Target, a LysR substrate-binding domain-containing protein from Bacteroidota: MIDGLEKGILDIIITPQIVTNPLITFEAFFKETIILIGGKDMDRQAFDHLLKTADYPTIETWLQQQKWYGTTGDMEHLRKFWQLNFNKYPDFRPNYIVPNINSIVRCLSSGKGLAIVPDFLCKNEIENGSVQLLWKGHKPLVNKLYFATRKKNSHLKKSL
Starting binder, a minibinder of 64 residues: AYYFKEGNEYGIILDKKSLSLEELLKEFLPIVKEVLKERGLSPDDEKLYKTAKRIVERIWEEAQ

Predicted complex (target, then binder):
Amino acid sequence: MIDGLEKGILDIIITPQIVTNPLITFEAFFKETIILIGGKDMDRQAFDHLLKTADYPTIETWLQQQKWYGTTGDMEHLRKFWQLNFNKYPDFRPNYIVPNINSIVRCLSSGKGLAIVPDFLCKNEIENGSVQLLWKGHKPLVNKLYFATRKKNSHLKKSL
Amino acid sequence: AYYFKEGNEYGIILDKKSLSLEELLKEFLPIVKEVLKERGLSPDDEKLYKTAKRIVERIWEEAQ
């Protein structure tokens, strides 16, 4: 598809990947980090202690014992997070299915429970303490999309 | 505007010589929102508009 930009057949490509090309510029228009959040009443000290051990099988077991909120559309976030951090797919389903991701954040702000959500959906609730950011994973799960376009003719600039 | 999918990418062709910048944006933004929806992603409308406007404006200017 990059060839179409170079030939002028395409004006814009939407892509999840950057490639090195001297004629093409990439510009991120979407970015999210997928994070583990918990309700304000979750035992953060126990989880923080467990994370310091870096014993990922034990961390996984502890997480699987908790109550989980999700949506049908959020199974991909949970699967990717589990694959990245535990090198397997989750062998469980959320305890509570809600209509949308914003409803998850509202449900967690009233008590206990876990969810895996995009960071931008709960920024205010993390800042005011109604939900807790528990873990970003041992590797951050970042989803990005870019506009790829042909660079302006930068080769027209004269040498100084 | 015309768009098509190939693998994990979307190619977009704008009617940049016939439409105004405002008209181009009105055609382009729904395409971007549909792409996000197909991937299960939720847009930040303000960020999306700002970035989309900058890219489309540059393409439109170069076509004049």

Structures and outcomes alike are computed by a prediction model, not measured, and may not reflect real binding. LysR-type proteins are bacterial transcription regulators whose substrate-binding domain senses small molecules.

The site on the target combines a strand, D11 to T15, with a greasy patch formed by F29, F30, L145 and F147. Charged residues surround these: D11, E27 and E32 are acidic, R150 and K152 basic. In the starting design, the binder's second strand pairs with the target strand through backbone hydrogen bonds from Y10 and I12, and L14 just beyond it adds a backbone bond to target D11. Helix 1 lays F28, V32, V35, L36 and R39 over the greasy patch and its surroundings. Helix 2 contributes L48, T51 and I55, with R54 bridging to target E27, R58 bonded to target T149, and E62 near target K152. L41 sits in the loop between the helices, against target F30 and L145.

The first design, I12V/L41K/S42P, ranks higher than the starting design and becomes the incumbent. On strand 2, V12 keeps the backbone bonds to target D11 and I12 but no longer touches target I14. In the loop, L41 covers F30 and L145, whereas K41 lies against F30 and F120 and forms a salt bridge with target E32. P42 rests on F30 and F120, which S42 hardly reaches. The new charge pairing with E32 may explain part of the gain, though the three mutations are not separated.

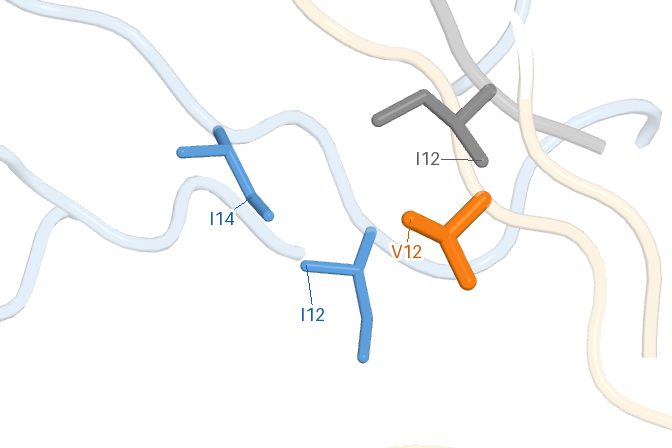
I12V on binder strand 2, with the old side chain in gray, the new one in orange and target residues I12 and I14 in blue. Dashes in these pictures mark polar contacts in a single prediction; only those that persist from model to model count as bonds in the text.

G11L/V32F/R58W ranks lower, so the incumbent stays. L11, on strand 2, covers target M1, L10 and I13, where G11 makes only slight contact, but binder F4 loses its hold on M1 and L10. F32 keeps the helix 1 contacts with F29 and F147. On helix 2, R58 has a salt bridge with target E27 and a hydrogen bond to T149; W58 has neither and leans on K152 instead. The loss of those polar links is a likely contributor.

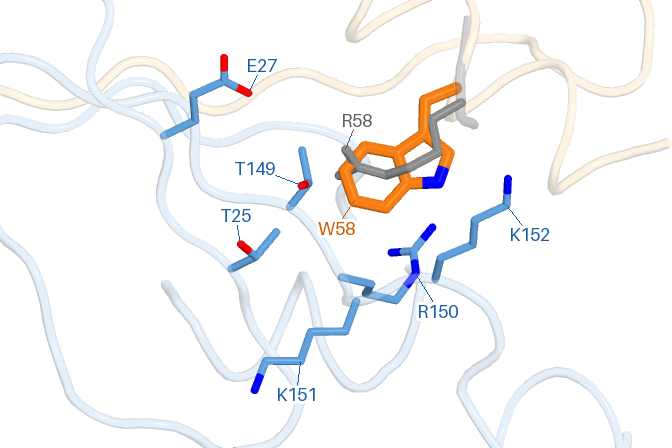
R58W on binder helix 2, near target residues T25, E27, T149, R150, K151 and K152.

F28M/I55L/R58W also ranks lower than the incumbent, which is retained. The binder shifts on the target. M28 still reaches target I12 and F147 from helix 1, while L55 gives up I12, E27 and T149 and touches F29 and F147. W58 now spreads over a broad surface from T25 to T149, yet the arginine's salt bridge and hydrogen bond are gone. As contacts are both won and lost, they don't settle which mutation matters most; the missing charge pairing with E27 is one plausible factor.

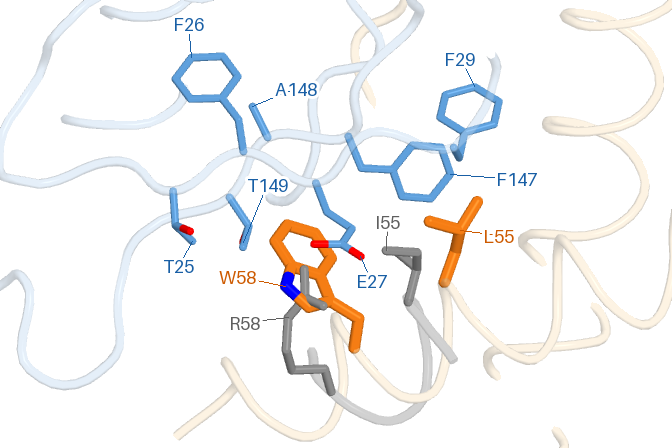
R58W and I55L on binder helix 2, with the old binder laid onto the new pose, near target residues T25, E27, F29, F147 and T149.

L14Y/L36R/V56W ranks far lower, and the incumbent holds. L14 bonds to target D11 through its backbone and covers it with its side chain; L36, on helix 1, sits against F29; V56, on helix 2, has no steady contact. The model can't place this variant reliably, so its new contacts can't be read. A charged arginine facing the aromatic F29 is a poor match in polarity and may contribute, but the other two mutations could matter as much.

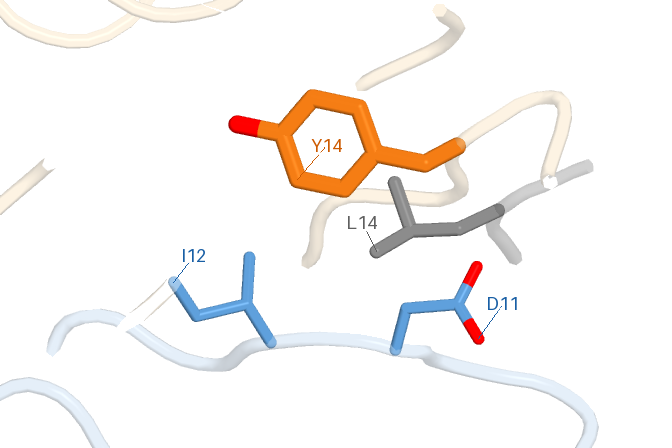
L14Y in the loop after binder strand 2, near target residues D11 and I12.

G11L/R54N/V56I ranks about level with the incumbent, which is kept. L11 again gains target M1, L10 and I13 at the expense of F4's contacts with M1 and L10. N54, on helix 2, loses the salt bridge that R54 makes with target E27 and finds no steady replacement. I56 only grazes target I12. The nonpolar contact gained at position 11 may offset what is lost elsewhere, and the E27 bridge from R54 doesn't look indispensable here.

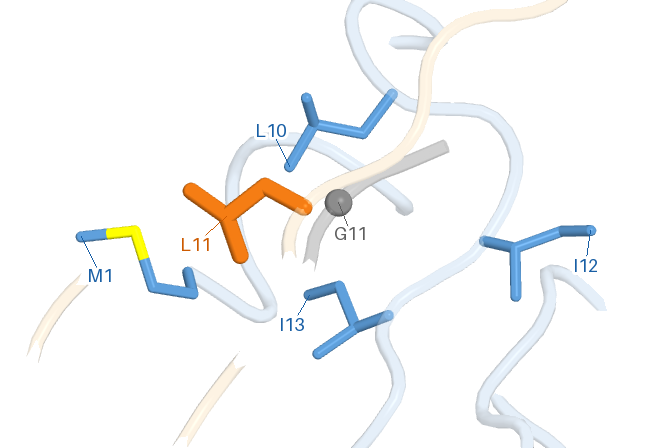
G11L on binder strand 2, near target residues M1, L10, I12 and I13.

V12R/R39I/K41N ranks far lower than the incumbent, which remains in place. R12 preserves the strand's backbone bonds and still touches target I12, but puts a charge where V12 offers a small nonpolar side chain. On helix 1, I39 keeps L145 and adds F30. In the loop, N41 loses F30 and the salt bridge with target E32, leaving a faint contact with F120. Charge is probably misplaced at position 12 and missed at position 41, although the design can't apportion the drop between them.

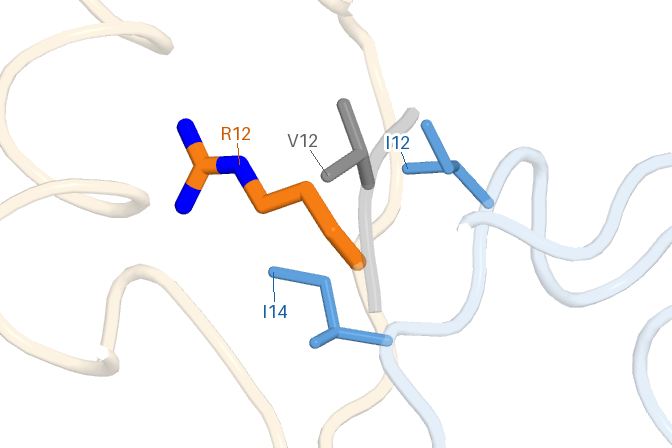
V12R on binder strand 2, near target residues I12 and I14.

E9W/G11W/L14N ranks far lower, leaving the incumbent unchanged. E9 hydrogen-bonds target T15 and touches M1, I13 and T15; W9 instead bonds to I14 through its backbone. W11 makes backbone bonds to D11 and I12, the partners of V12 in the incumbent. N14 loses both the backbone bond to D11 and the contact beside it, and F4 and E6 come away from the target. Two bulky aromatic residues may disturb the strand pairing, with the loss at position 14 adding to the damage.

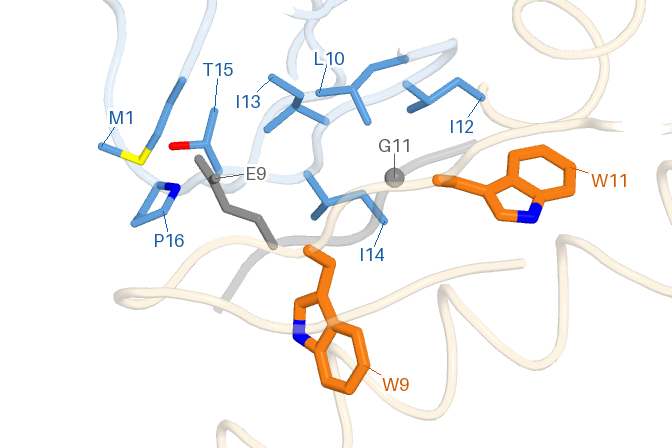
E9W and G11W on binder strand 2, near target residues M1, L10, I12, I13, I14, T15 and P16.

K47R/L48F/E62Q ranks about the same as the incumbent, which isn't replaced. All three positions are on helix 2. R47 comes close to target F29 without settling on it, F48 meets F29 more fully than L48 does, and Q62 stays against K152 as E62 does. So little of the interface changes that a level result is unsurprising, and a negative charge at position 62 seems unnecessary in this context.

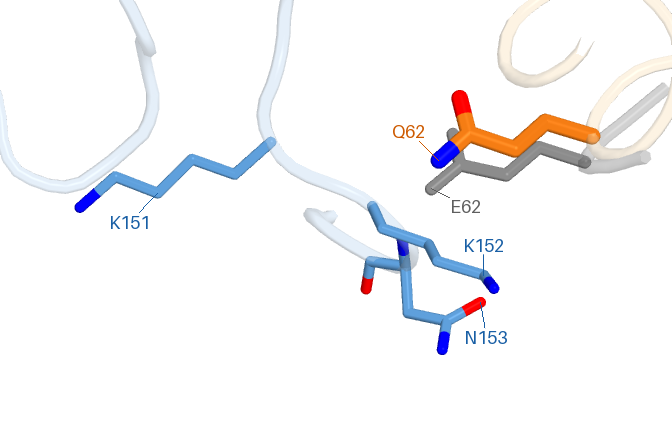
E62Q on binder helix 2, near target residues K151, K152 and N153.

V35I/I59L/E62L ranks lower than the incumbent, which carries on. I35 still touches target I14 from helix 1, L59 still covers D11 and I12 from helix 2, and L62 remains against K152. The only contact lost is K16's packing against target D11. These contacts don't explain the drop well. One possibility is that a greasy leucine suits the charged K152 less than the polar glutamate does.

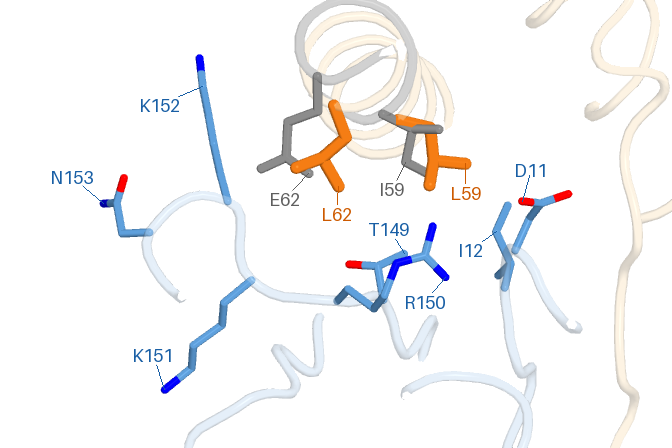
I59L and E62L on binder helix 2, near target residues D11, I12, R150 and K152.

I13V/I59V/E62D ranks level with the incumbent, which stays. V13 keeps target L10 from strand 2, and V59 keeps D11 and I12 from helix 2, so both slimmer side chains hold their places. D62 trades K152 for a salt bridge with target R150. L14 no longer lies against D11, while R54 adds packing against E27. The swaps conserve size and character closely, which probably accounts for the small effect.

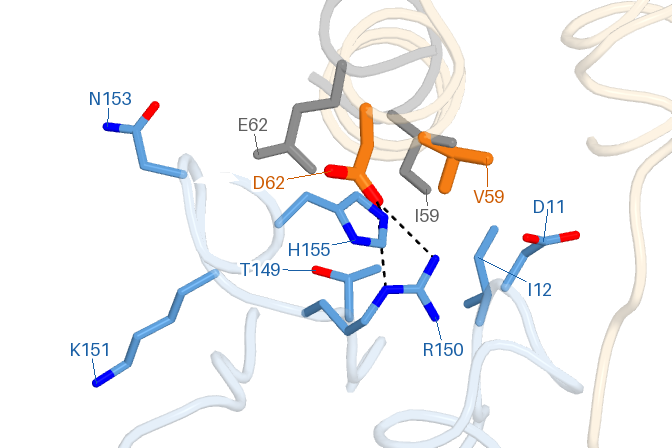
I59V and E62D on binder helix 2, near target residues D11, I12 and R150.

T51I/R54Y/E62Y ranks lower, and the incumbent is untouched. These helix 2 mutations weaken several contacts: I51 keeps target F29 but drops F147, Y54 replaces the salt bridge to E27 with a hydrogen bond, and Y62 leaves K152 for a passing approach to R150. Further off, K41 loses F120 and A52 loses F147. The reduced cover over F147 may be part of the cause, but no single mutation can be blamed.

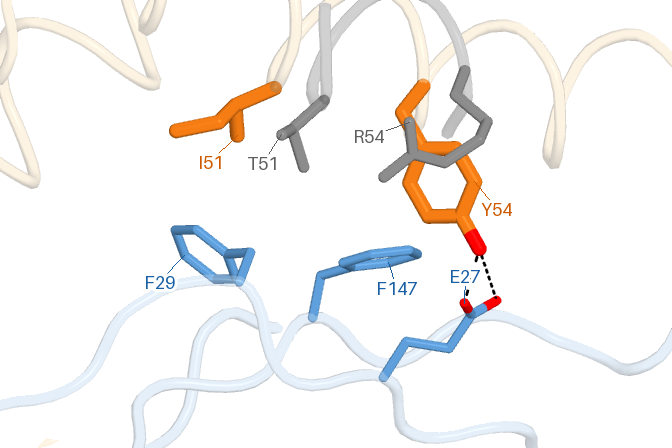
T51I and R54Y on binder helix 2, with the old binder laid onto the new pose, near target residues E27, F29 and F147.

L14M/L36F/P42A ranks lower than the incumbent, which is kept. M14 reproduces both the backbone bond to target D11 and the packing there. F36, on helix 1, adds F30 to the F29 contact. In the loop, A42 loses F30 and only brushes F120, and K41 also comes away from F120. Alanine's smaller side chain offers those aromatic rings less surface, a possible reason for the drop.

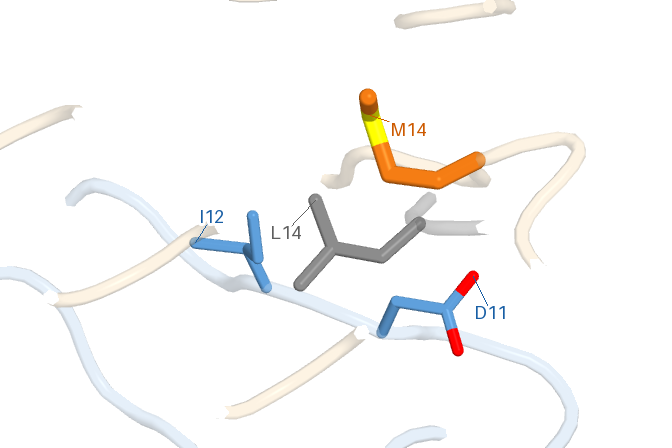
L14M in the loop after binder strand 2, near target residues D11 and I12.

K41S/L48F/I59E ranks lower, so the incumbent persists. S41 gives up the salt bridge with target E32 and the contact with F30, although R39 forms its own bridge to E32. F48 meets F30. On helix 2, I59 covers target D11 and I12; E59 reaches K152 but brings its negative charge close to the negative D11. That repulsion is a likely cost, alongside the loss at position 41.

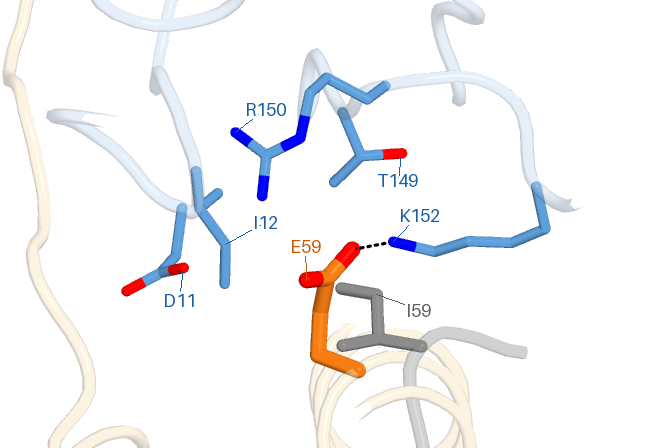
I59E on binder helix 2, near target residues D11, I12, R150 and K152.

A1G/R39M/E62D ranks higher and takes over as the incumbent. Position 1 touches nothing on the target before or after. On helix 1, M39 covers target L145 as R39 does, but without a charge. D62, on helix 2, barely reaches K152. L14 gains target I12, and T51 and R54 gain packing on E27, while I55 loses E27 and I59 loses D11. An uncharged side chain may suit L145 better, but the contacts don't prove it, and the gain belongs to the three mutations together.

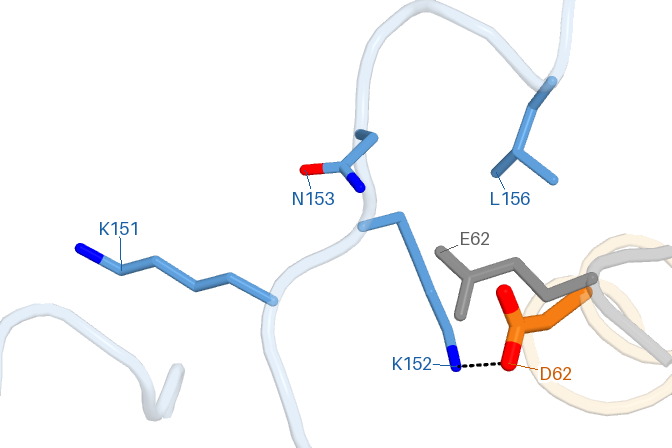
E62D on binder helix 2, near target residues K151, K152, N153 and L156.

E6A/I13V/R58Q ranks about the same as this new incumbent, which stays. On strand 1, A6 nearly loses target M1, and V13 again keeps L10 from strand 2. R58 hydrogen-bonds target T149; the side chain of Q58 bonds to the backbone of R150 instead. One polar link replaces another at position 58, which may be why the ranking holds.

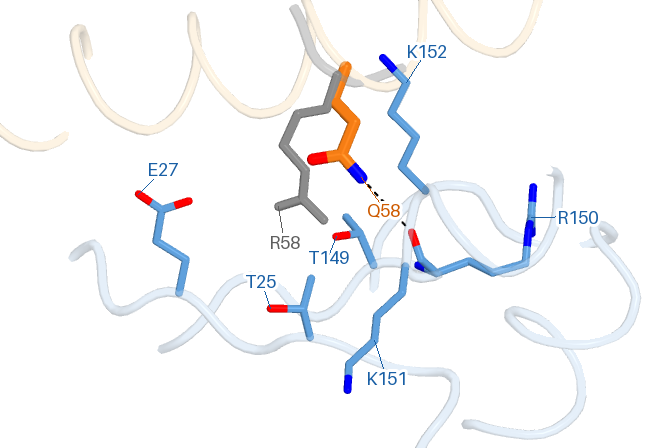
R58Q on binder helix 2, near target residues T25, E27, T149, R150, K151 and K152.

F28Y/T51I/R54L ranks lower than the incumbent, which is retained. Y28 keeps target I12 and F147 from helix 1. On helix 2, I51 keeps F29 and F147 but loses E27, and L54 loses both the salt bridge and the packing on E27. A nonpolar leucine can't pair with that acidic residue, a possible contributor, though N54 lost the same bridge without a clear penalty in other company.

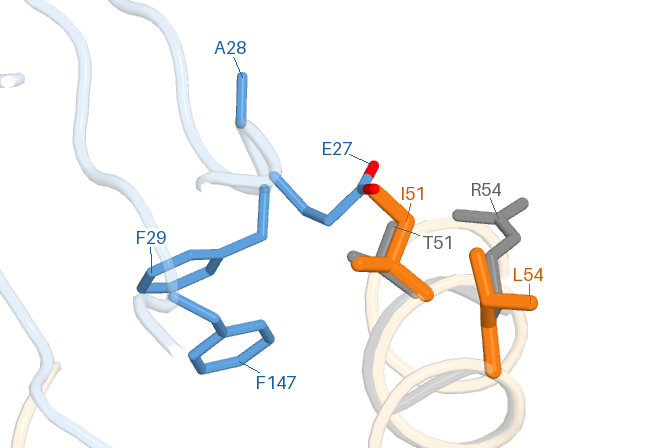
T51I and R54L on binder helix 2, near target residues E27, A28, F29 and F147.

L14G/K47A/R58E ranks far lower, and the incumbent stands. G14 retains the backbone bond to target D11 but has no side chain to cover D11 and I12. A47 gives up a marginal approach to A28 and F29. E58 loses the hydrogen bond to T149 and finds nothing steady in its place. The missing nonpolar cover at position 14 may weigh heavily, but the reversed charge at position 58 can't be excluded.

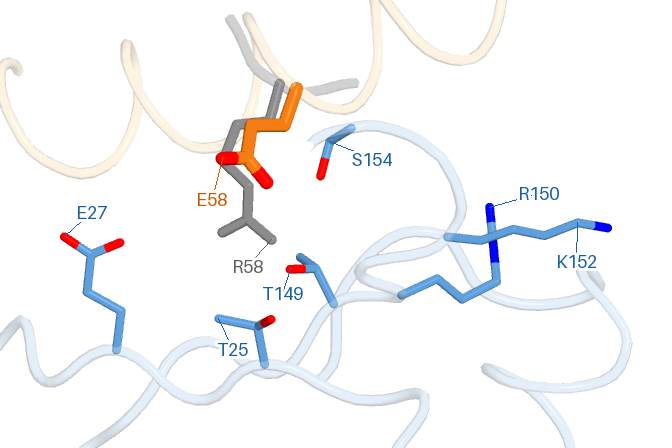
R58E on binder helix 2, near target residues E27, T149, R150 and K152.

The overall best is therefore the design that adds A1G/R39M/E62D to I12V/L41K/S42P. It ranks far higher than the starting design, and its interface is predicted with confidence.

Best design: GYYFKEGNEYGVILDKKSLSLEELLKEFLPIVKEVLKEMGKPPDDEKLYKTAKRIVERIWEDAQ

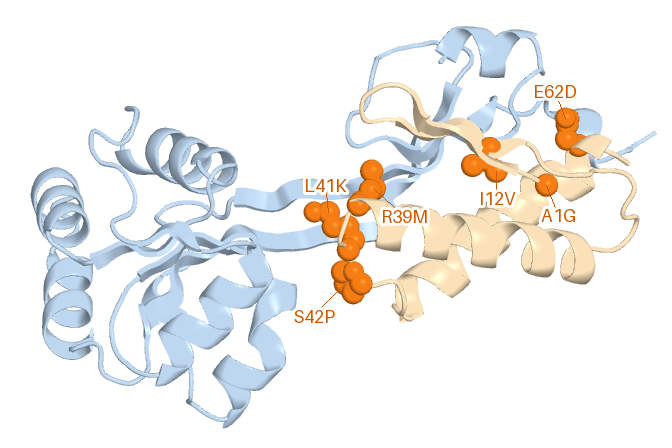
The whole complex of the best design, with the target in pale blue, the binder in pale orange and the side chains that differ from the start as orange spheres.

For this target, the predictions favor a binder strand that pairs with D11 to I14 and carries a small nonpolar residue at position 12; arginine there comes with a steep drop, though alongside other mutations. Position 13 accepts valine or isoleucine against target L10. Position 11 tolerates leucine at best, and tryptophan there appears only in a poor combination. Leucine is the safest choice at position 14, since tyrosine, asparagine, glycine and methionine all occur in lower-ranked designs, none tested alone.

The patch around F29, F30, L145 and F147 calls for nonpolar cover from helix 1 and from positions 48 and 55 of helix 2. Methionine at 39 belongs to the best design, but its own effect is unproven. In the loop, lysine at 41 fits the acidic E32, and proline at 42 fits F30 and F120; designs that replace either rank lower. Threonine is the better-supported choice at 51, as both designs with isoleucine fall.

Toward the end of helix 2, position 58 seems to want a polar side chain that can hydrogen-bond near T149 and R150: glutamine holds level, while tryptophan and glutamate accompany losses. Arginine at 54 suits E27 but may be dispensable. Position 59 favors isoleucine or valine over a negative charge near D11, and position 62 accepts glutamate, glutamine or aspartate more readily than leucine or tyrosine. Above all, the predictions advise against charge on the greasy surfaces, bulk in the pairing strand, and acidic residues beside the target's own.